# Mutating a nanobody against a probable arsenate reductase

The target was a probable arsenate reductase from Pseudobdellovibrionaceae.

Target sequence: MTWVLLHNPSCSKSREAIEALRSIEGLEVRKYLEDPLDEAELRSLIQKLGTPVSSLVRTKEALFTEAPFDVNSTEKVIQHLAKKPKLMERPILIGSKAAAIGRPFEKIQELLEKN

Starting nanobody, numbered sequentially: QWQLVESGGGLVQAGGSLRLSCTASGFTFPLAWMGWYRQTAGNEREWVALILTNGYAIYADSVKGRFTISRDNAKNTVYLQMNSLKPEDTAVYYCTARELTRTGTRSKKYWGQGTPVTVSS

Modelled complex:
Amino acid sequence: MTWVLLHNPSCSKSREAIEALRSIEGLEVRKYLEDPLDEAELRSLIQKLGTPVSSLVRTKEALFTEAPFDVNSTEKVIQHLAKKPKLMERPILIGSKAAAIGRPFEKIQELLEKN
Amino acid sequence: QWQLVESGGGLVQAGGSLRLSCTASGFTFPLAWMGWYRQTAGNEREWVALILTNGYAIYADSVKGRFTISRDNAKNTVYLQMNSLKPEDTAVYYCTARELTRTGTRSKKYWGQGTPVTVSS
Repeated sequence: MTWVLLHNPSCSKSREAIEALRSIEGLEVRKYLEDPLDEAELRSLIQKLGTPVSSLVRTKEALFTEAPFDVNSTEKVIQHLAKKPKLMERPILIGSKAAAIGRPFEKIQELLEKN
Repeated sequence: QWQLVESGGGLVQAGGSLRLSCTASGFTFPLAWMGWYRQTAGNEREWVALILTNGYAIYADSVKGRFTISRDNAKNTVYLQMNSLKPEDTAVYYCTARELTRTGTRSKKYWGQGTPVTVSS
């Protein structure tokens, strides 16, 4: 059983997730700004999230407002997040069958309870 | 078996303060995440705060800066200090406990019976 935390050290909510999850054996931390998800990984993530794909995109980010795209299009979201990982919402905890965006942190708690 | 008993609820005027307590009996309190949820009539339970085994606290945005969660492992007790209370904080407050397994799976979450809090305007 492997958990992956998509982490941005500059984000306070992402740091909260690290603190909560550091005791889990085999937790893998991925700094997705340094090691971006490719399109296949993003597609897998979207399937595991089960929420509208628009929730994955940080639409208030300057990078988005300067070059907007249709956040309701799964293919557009994948294409843009693969090239511009800064647009991706965080933190994200990924399990074997599901994933959660930790906003609020309770979403991560719910993901852990369902396992 | 885990048992969680809340206390400290009551009636308070807006702007006032209350301190909730939750005493756990059972196994390994120092190894548990402790937390608070609240519920208004006709709504789902809303998460309020979580305190980790090492004392690190995490809050819902709606209460951050006004509420403080703390724990006393010697007394098997978690506290919720609620300051600057607003009428929208009116709810039944539930204490929760959860051990996180090393793999993050198969942990059970326990609930208290709830303690009502009413904040009058």

All structures and binding effects described here were computed, and none was measured.

## Ile58→Leu

Ile58→Leu, in the binder's CDR2, lowered predicted affinity. Isoleucine had rested against target Glu16 and Phe105, whereas the leucine variant could not be placed reliably on the target. The two side chains differ only in branching, which suggested that shape mattered here. The starting nanobody remained the working design.

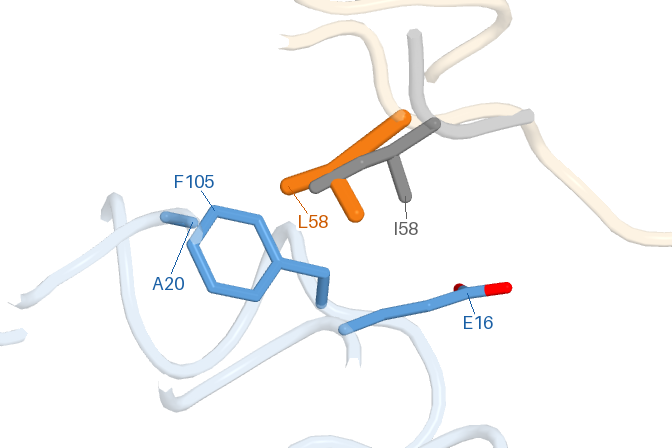
Ile58→Leu beside target Glu16, Ala20 and Phe105, with the old side chain in gray, the new one in orange and target residues in blue. The close-ups each come from a single predicted structure, whose polar contacts are dashed; the text counts only contacts that most of the models share.

## Lys109→Arg

The CDR3 mutation Lys109→Arg impaired modelled binding. Lysine had lain against target Glu113 and formed a salt bridge with it. Arginine preserves the positive charge, yet no dependable complex emerged, so charge alone was apparently insufficient. Lysine stayed.

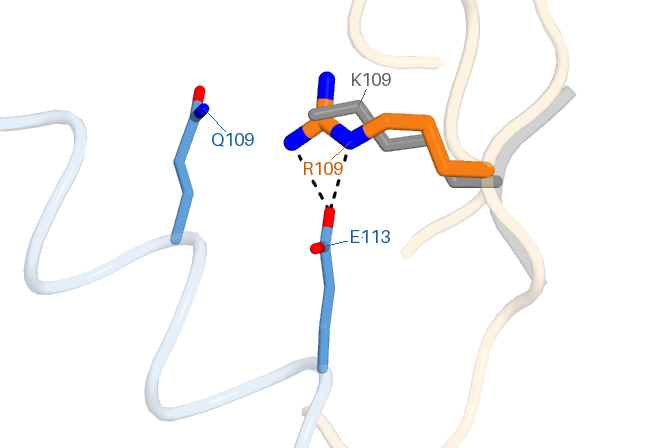
Lys109→Arg with target Gln109 and Glu113.

## Leu52→Val

When Leu52→Val was applied to CDR2, predicted binding went up sharply. Leucine had touched Glu19 and Ala20 on a target helix. Valine kept only the Ala20 contact, and binder Tyr56 now reached that alanine too. The shorter side chain may have let the loop settle more snugly against the helix. This variant became the working design.

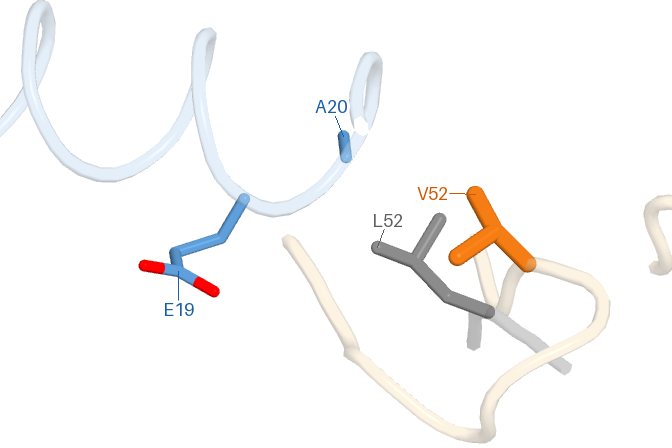
Leu52→Val with target Glu19 and Ala20.

## Thr105→Gly

With Thr105→Gly in CDR3, expected binding was reduced. Threonine had only grazed target Leu112 and Glu113, and glycine merely brushed target Asn115. Such faint contacts did not explain the loss, although glycine may have made the loop too flexible. Threonine was retained.

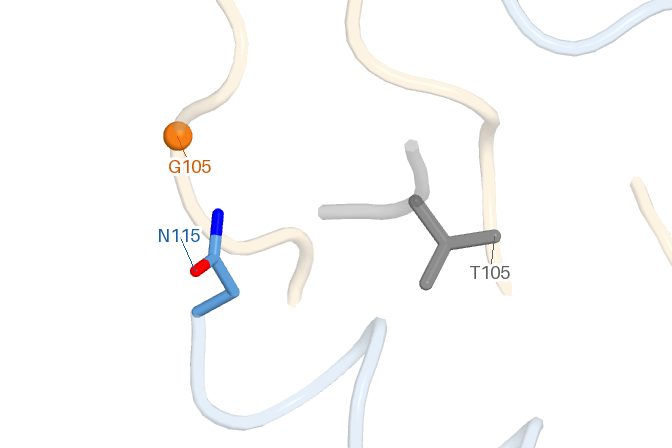
Thr105→Gly near target Asn115, with the old binder laid onto the new pose.

## Tyr56→Asp

Tyr56→Asp, in CDR2, greatly lowered predicted affinity. The tyrosine had covered target Glu16, Glu19 and Ala20, while the aspartate variant found no convincing binding position. Removing a broad ring and bringing a negative charge toward two glutamates probably both contributed. The mutation was dropped.

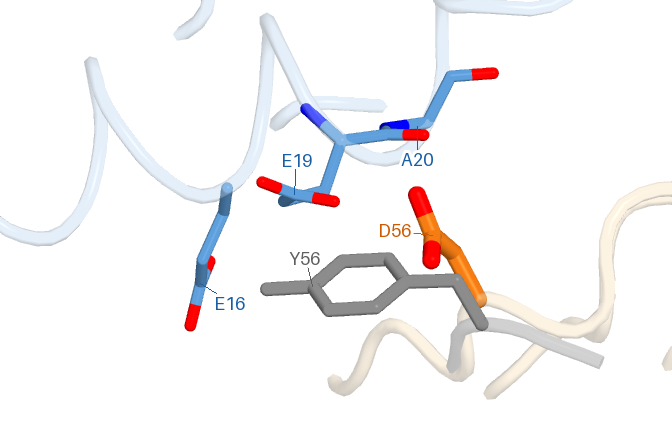
Tyr56→Asp with target Glu16, Glu19 and Ala20, the variant laid onto the earlier design's pose.

## Leu50→Val

The CDR2 mutation Leu50→Val greatly improved modelled binding. Valine met the same target residues as leucine, Phe105 and Gln109. The new contacts appeared in CDR3, where binder Arg98 settled against target Gln109 and binder Thr105 against target Met1. A more compact hydrophobic residue plausibly preserved local packing while letting other parts of the binder approach. The working design now carried both Val50 and Val52.

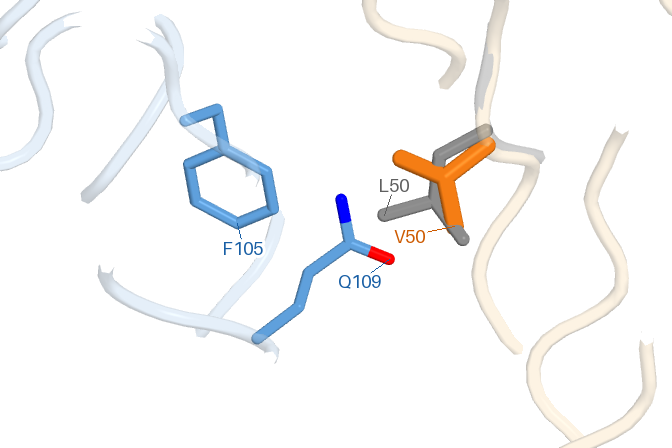
Leu50→Val with target Phe105 and Gln109.

## Leu100→Phe

When Leu100→Phe was applied to CDR3, predicted binding went down. Phenylalanine pressed against target Leu112, which leucine had scarcely reached. However, binder Arg98 stopped packing against target Gln109, and two hydrogen bonds from the binder's backbone disappeared: Arg102 to the backbone of target Glu25, and Thr103 to target Trp3. The ring seemed to gain its contact by displacing the loop, and it was not kept.

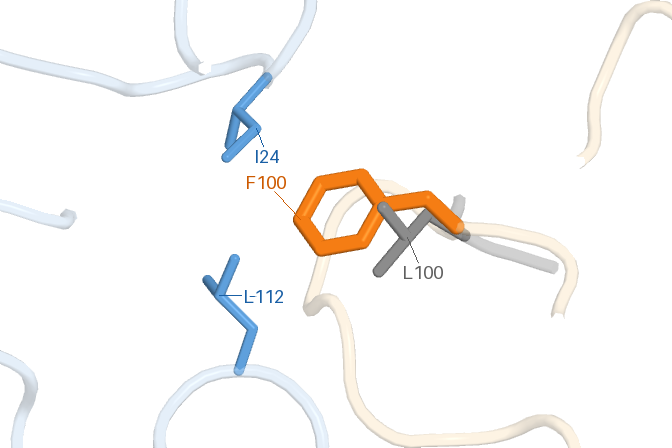
Leu100→Phe with target Ile24 and Leu112.

## Ile58→Leu alongside Val50 and Val52

With Ile58→Leu applied to the two-valine working design, expected binding was reduced. This time the complex could be modelled, and leucine touched target Ala20 as well as Glu16 and Phe105. Binder Lys64, though, now lay close to target Lys13. Repulsion between those positive charges may have outweighed the added packing. Isoleucine stayed.

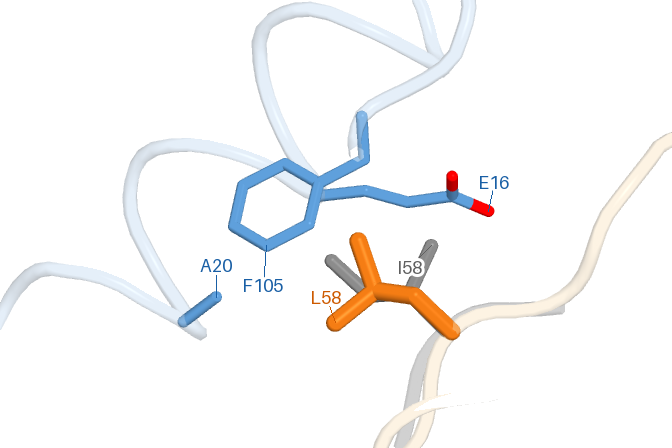
Ile58→Leu with target Glu16, Ala20 and Phe105.

## Thr105→Trp

Thr105→Trp lowered the binder's predicted affinity. In the working design, this threonine rested on target Met1. Tryptophan instead lay against target Leu112 and Glu113 and hydrogen-bonded to the Leu112 backbone. Binder Leu100 also gained contact with target Ile24, and binder Arg98 bonded to the backbone of target Glu113.

In exchange, Arg98 gave up its hydrogen bond and packing with target Gln109, and binder Trp33 parted from target Leu21. The rearrangement around the bulky ring apparently cost more than it returned, and the variant was set aside.

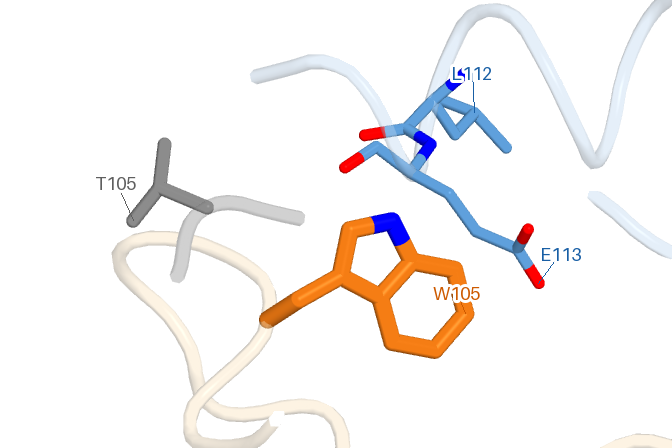
Thr105→Trp with target Leu112 and Glu113, the old binder laid onto the new pose.

## Gly104→Glu

The CDR3 mutation Gly104→Glu impaired modelled binding. Glycine had skimmed target Trp3, Ile24 and Leu112, and glutamate found no lasting partner. Binder Arg98 lost its hydrogen bond and packing with target Gln109, and the backbone bond between binder Arg102 and target Glu25 broke. Glycine permits tight turns that other residues resist, and the loop may have depended on that freedom. Glycine was retained.

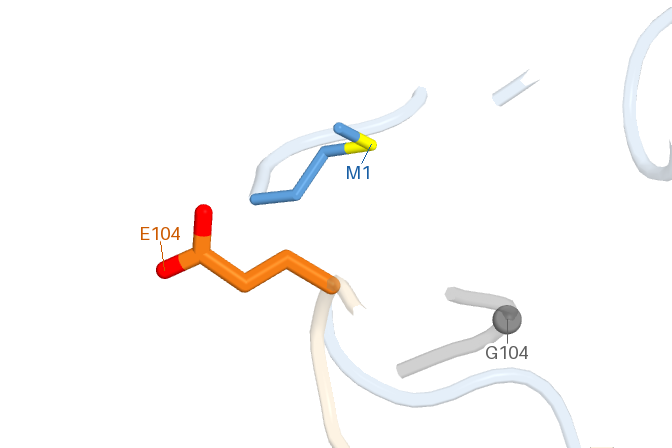
Gly104→Glu near target Met1, with the old binder laid onto the new pose.

## Ile58→Tyr

When Ile58→Tyr was applied, predicted binding went down steeply. Tyrosine kept the contacts with target Glu16 and Phe105 and added a hydrogen bond to the Glu16 backbone. Binder Trp33 gained contact with target Ala20, as did binder Val52 with target Phe105.

Yet the binder's Tyr37, Trp47 and Tyr56 lost their packing against target Glu106, Pro104 and Ala20, respectively. The larger residue probably tilted the binding face, disturbing framework contacts along with CDR2. The working design was unchanged.

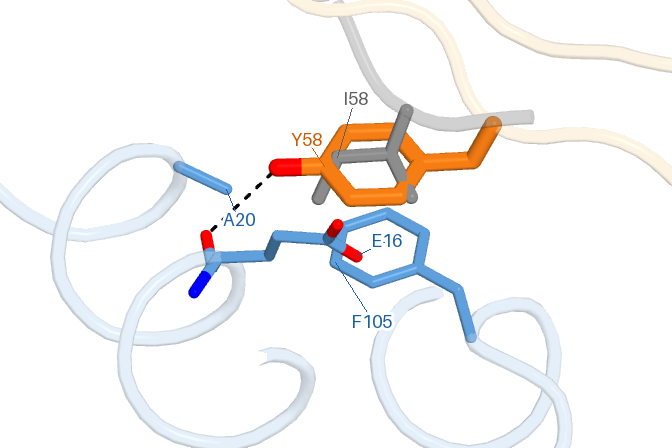
Ile58→Tyr with target Glu16, Ala20 and Phe105.

## Tyr56→Asn

With Tyr56→Asn applied, expected binding was reduced. Asparagine hydrogen-bonded to the backbone of target Glu19 but did not reproduce the ring's coverage of Glu16, Glu19 and Ala20. Binder Thr105 also left target Met1. Since neutral asparagine did less harm than aspartate had, the two variants suggested that losing the ring was costly and a negative charge compounded the cost. Tyrosine stayed.

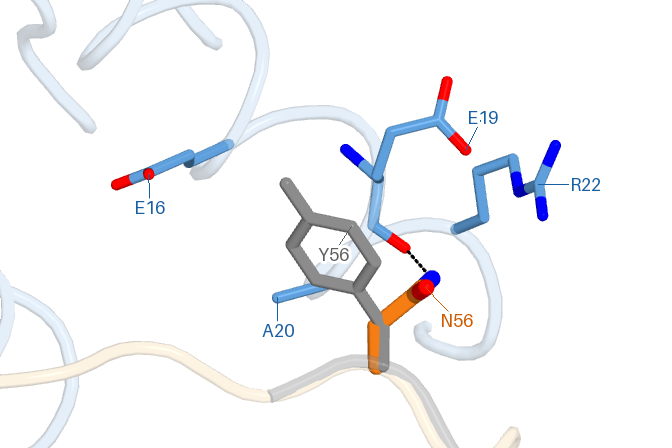
Tyr56→Asn with target Glu16, Glu19, Ala20 and Arg22.

## Arg106→Met

Arg106→Met, in CDR3, raised predicted affinity. Arginine had made only glancing contact with target Asn115. Methionine nestled against target Gln109, Leu112 and Glu113, and its backbone hydrogen-bonded to that of Leu112. Its flexible, nonpolar chain likely suited the leucine and the hydrocarbon stems of the polar residues on this helix.

Elsewhere, binder Leu100 reached target Ile24, and the backbone of binder Gly104 bonded to target Trp3. Binder Trp33 shifted from target Leu21 and Leu112 to Ala20, which binder Tyr56 released. Met106 joined the two valines in the working design.

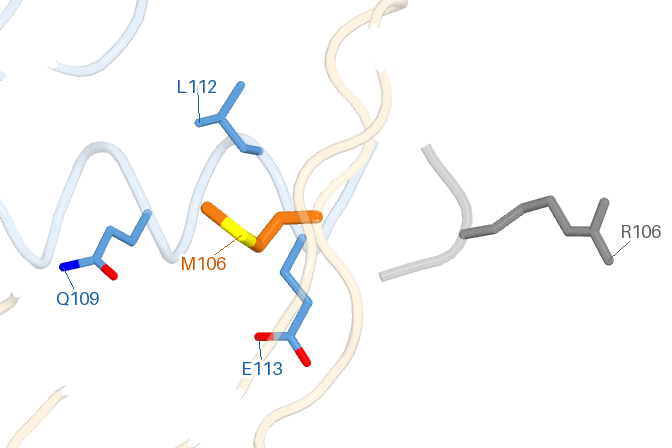
Arg106→Met with target Gln109, Leu112 and Glu113, the old binder laid onto the new pose.

## Gly104→Leu

Gly104→Leu impaired modelled binding. Glycine's backbone hydrogen bond to target Trp3 gave way to leucine packing against target Glu25, while binder Arg102 lost both its packing and its backbone bond with that glutamate. Binder Trp33 moved from target Ala20 back to Leu112, binder Tyr56 regained Ala20, and binder Arg98 hydrogen-bonded to target Gln109.

Both replacements for Gly104 had thus broken the same backbone bond, suggesting that the loop accommodated a side chain poorly here. Glycine remained.

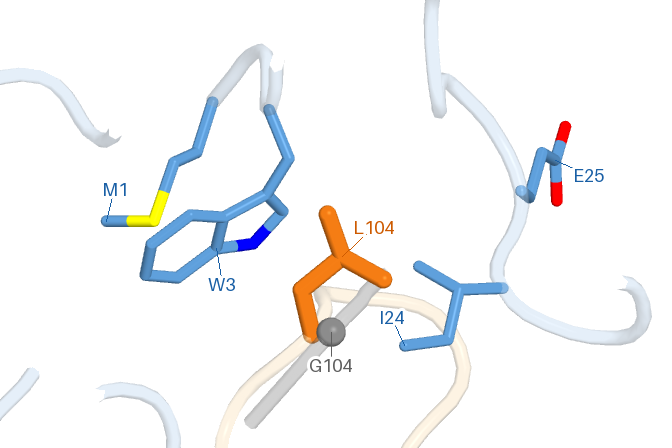
Gly104→Leu with target Met1, Trp3, Ile24 and Glu25.

## Val50→Ile

When Val50→Ile was applied, predicted binding went down. Both residues touched target Phe105 and Gln109, so the contacts did not account for the difference. Valine had now outperformed leucine and isoleucine, each one carbon larger, which pointed to limited room at this site. Valine was kept.

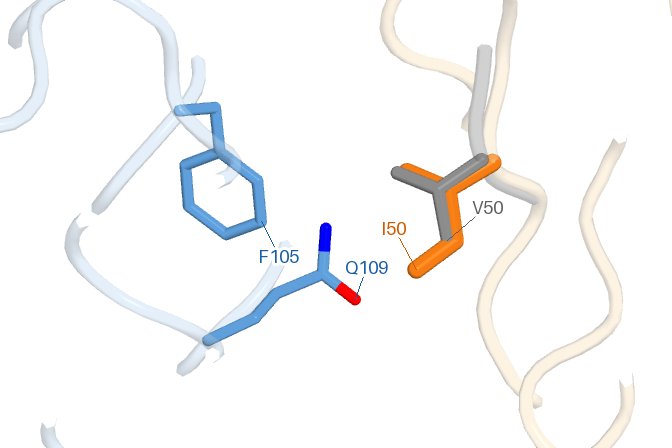
Val50→Ile with target Phe105 and Gln109.

## Thr105→Ser

With Thr105→Ser applied, expected binding was roughly maintained. Threonine by now only brushed target Leu112, and serine did likewise. Taken with the glycine and tryptophan variants, this suggested that a small hydroxyl-bearing residue suited the position and that threonine's methyl group mattered little. The working design kept threonine.

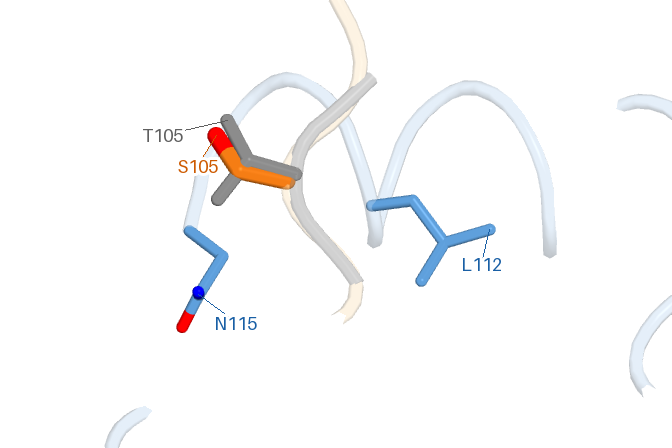
Thr105→Ser with target Leu112 and Asn115.

## Ile58→Arg

Ile58→Arg greatly lowered predicted affinity. Isoleucine had fitted against target Glu16 and Phe105, and with arginine no trustworthy arrangement of the complex emerged. Although arginine could in principle pair with the glutamate, its long, charged chain was probably a poor neighbor for the phenylalanine ring and for target Lys13. Isoleucine was retained.

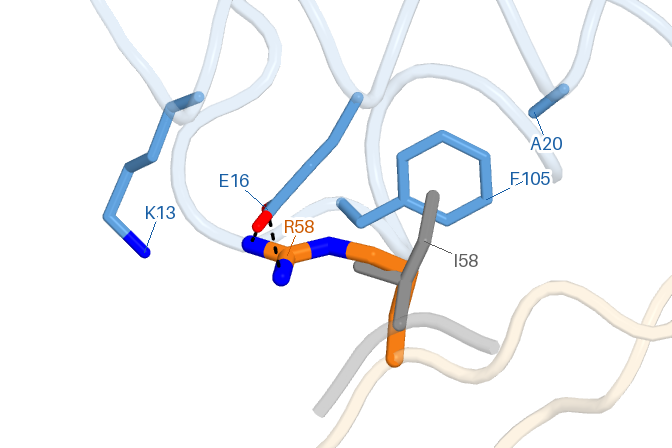
Ile58→Arg with target Lys13, Glu16, Ala20 and Phe105.

## The design with Leu50→Val, Leu52→Val and Arg106→Met

The best design overall carried these three mutations. Its predicted binding was far better than that of the starting nanobody, and its interface was modelled with confidence.

Final sequence: QWQLVESGGGLVQAGGSLRLSCTASGFTFPLAWMGWYRQTAGNEREWVAVIVTNGYAIYADSVKGRFTISRDNAKNTVYLQMNSLKPEDTAVYYCTARELTRTGTMSKKYWGQGTPVTVSS

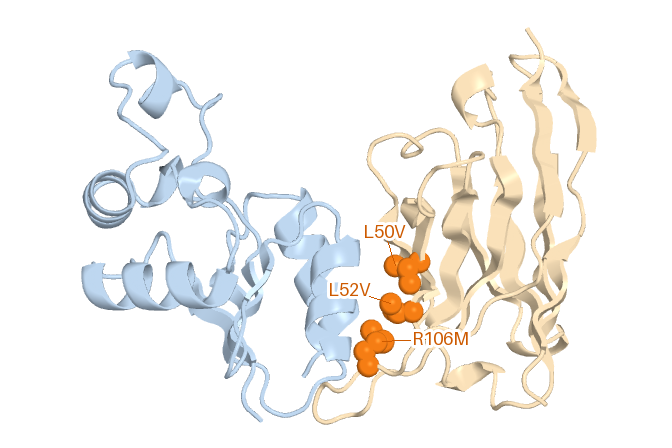
The final complex, with the target in pale blue, the binder in pale orange and the side chains that differ from the start as orange spheres.

## What the predictions favored against this target

The predictions favored compact hydrophobic residues in the binder's CDR2: Val50 against target Phe105 and Gln109, Val52 against target Ala20, and Ile58 against target Glu16 and Phe105. Binder position 56 did best with a broad aromatic ring over target Glu16 and Glu19.

In CDR3, they favored a flexible, nonpolar methionine at 106 against target Gln109, Leu112 and Glu113, along with glycine at 104 and threonine or serine at 105. In the final model, binder Leu100 touched target Ile24, and the backbones of binder Arg102 and Gly104 bonded to target Glu25 and Trp3, respectively. Binder position 109 favored lysine over arginine, although its original salt bridge was absent from that model.

Several other interface residues were never varied. The binder's Trp33, Tyr37 and Trp47 together covered target Ala20, Pro104, Phe105, Glu106 and Gln109. Binder Asp61, Lys64 and Arg98 formed salt bridges with target Lys13, Glu16 and Glu113, respectively, and binder Lys108 also rested on Glu113.

The predictions argued against residues larger than valine at binder positions 50 and 52, short polar or acidic residues at 56, and leucine, tyrosine or arginine at 58. They also disfavored bulky rings at 100 and 105, glycine at 105, and replacing the glycine at 104. A new contact at the mutated residue often failed to improve predicted binding when established packing or backbone hydrogen bonds were lost with it.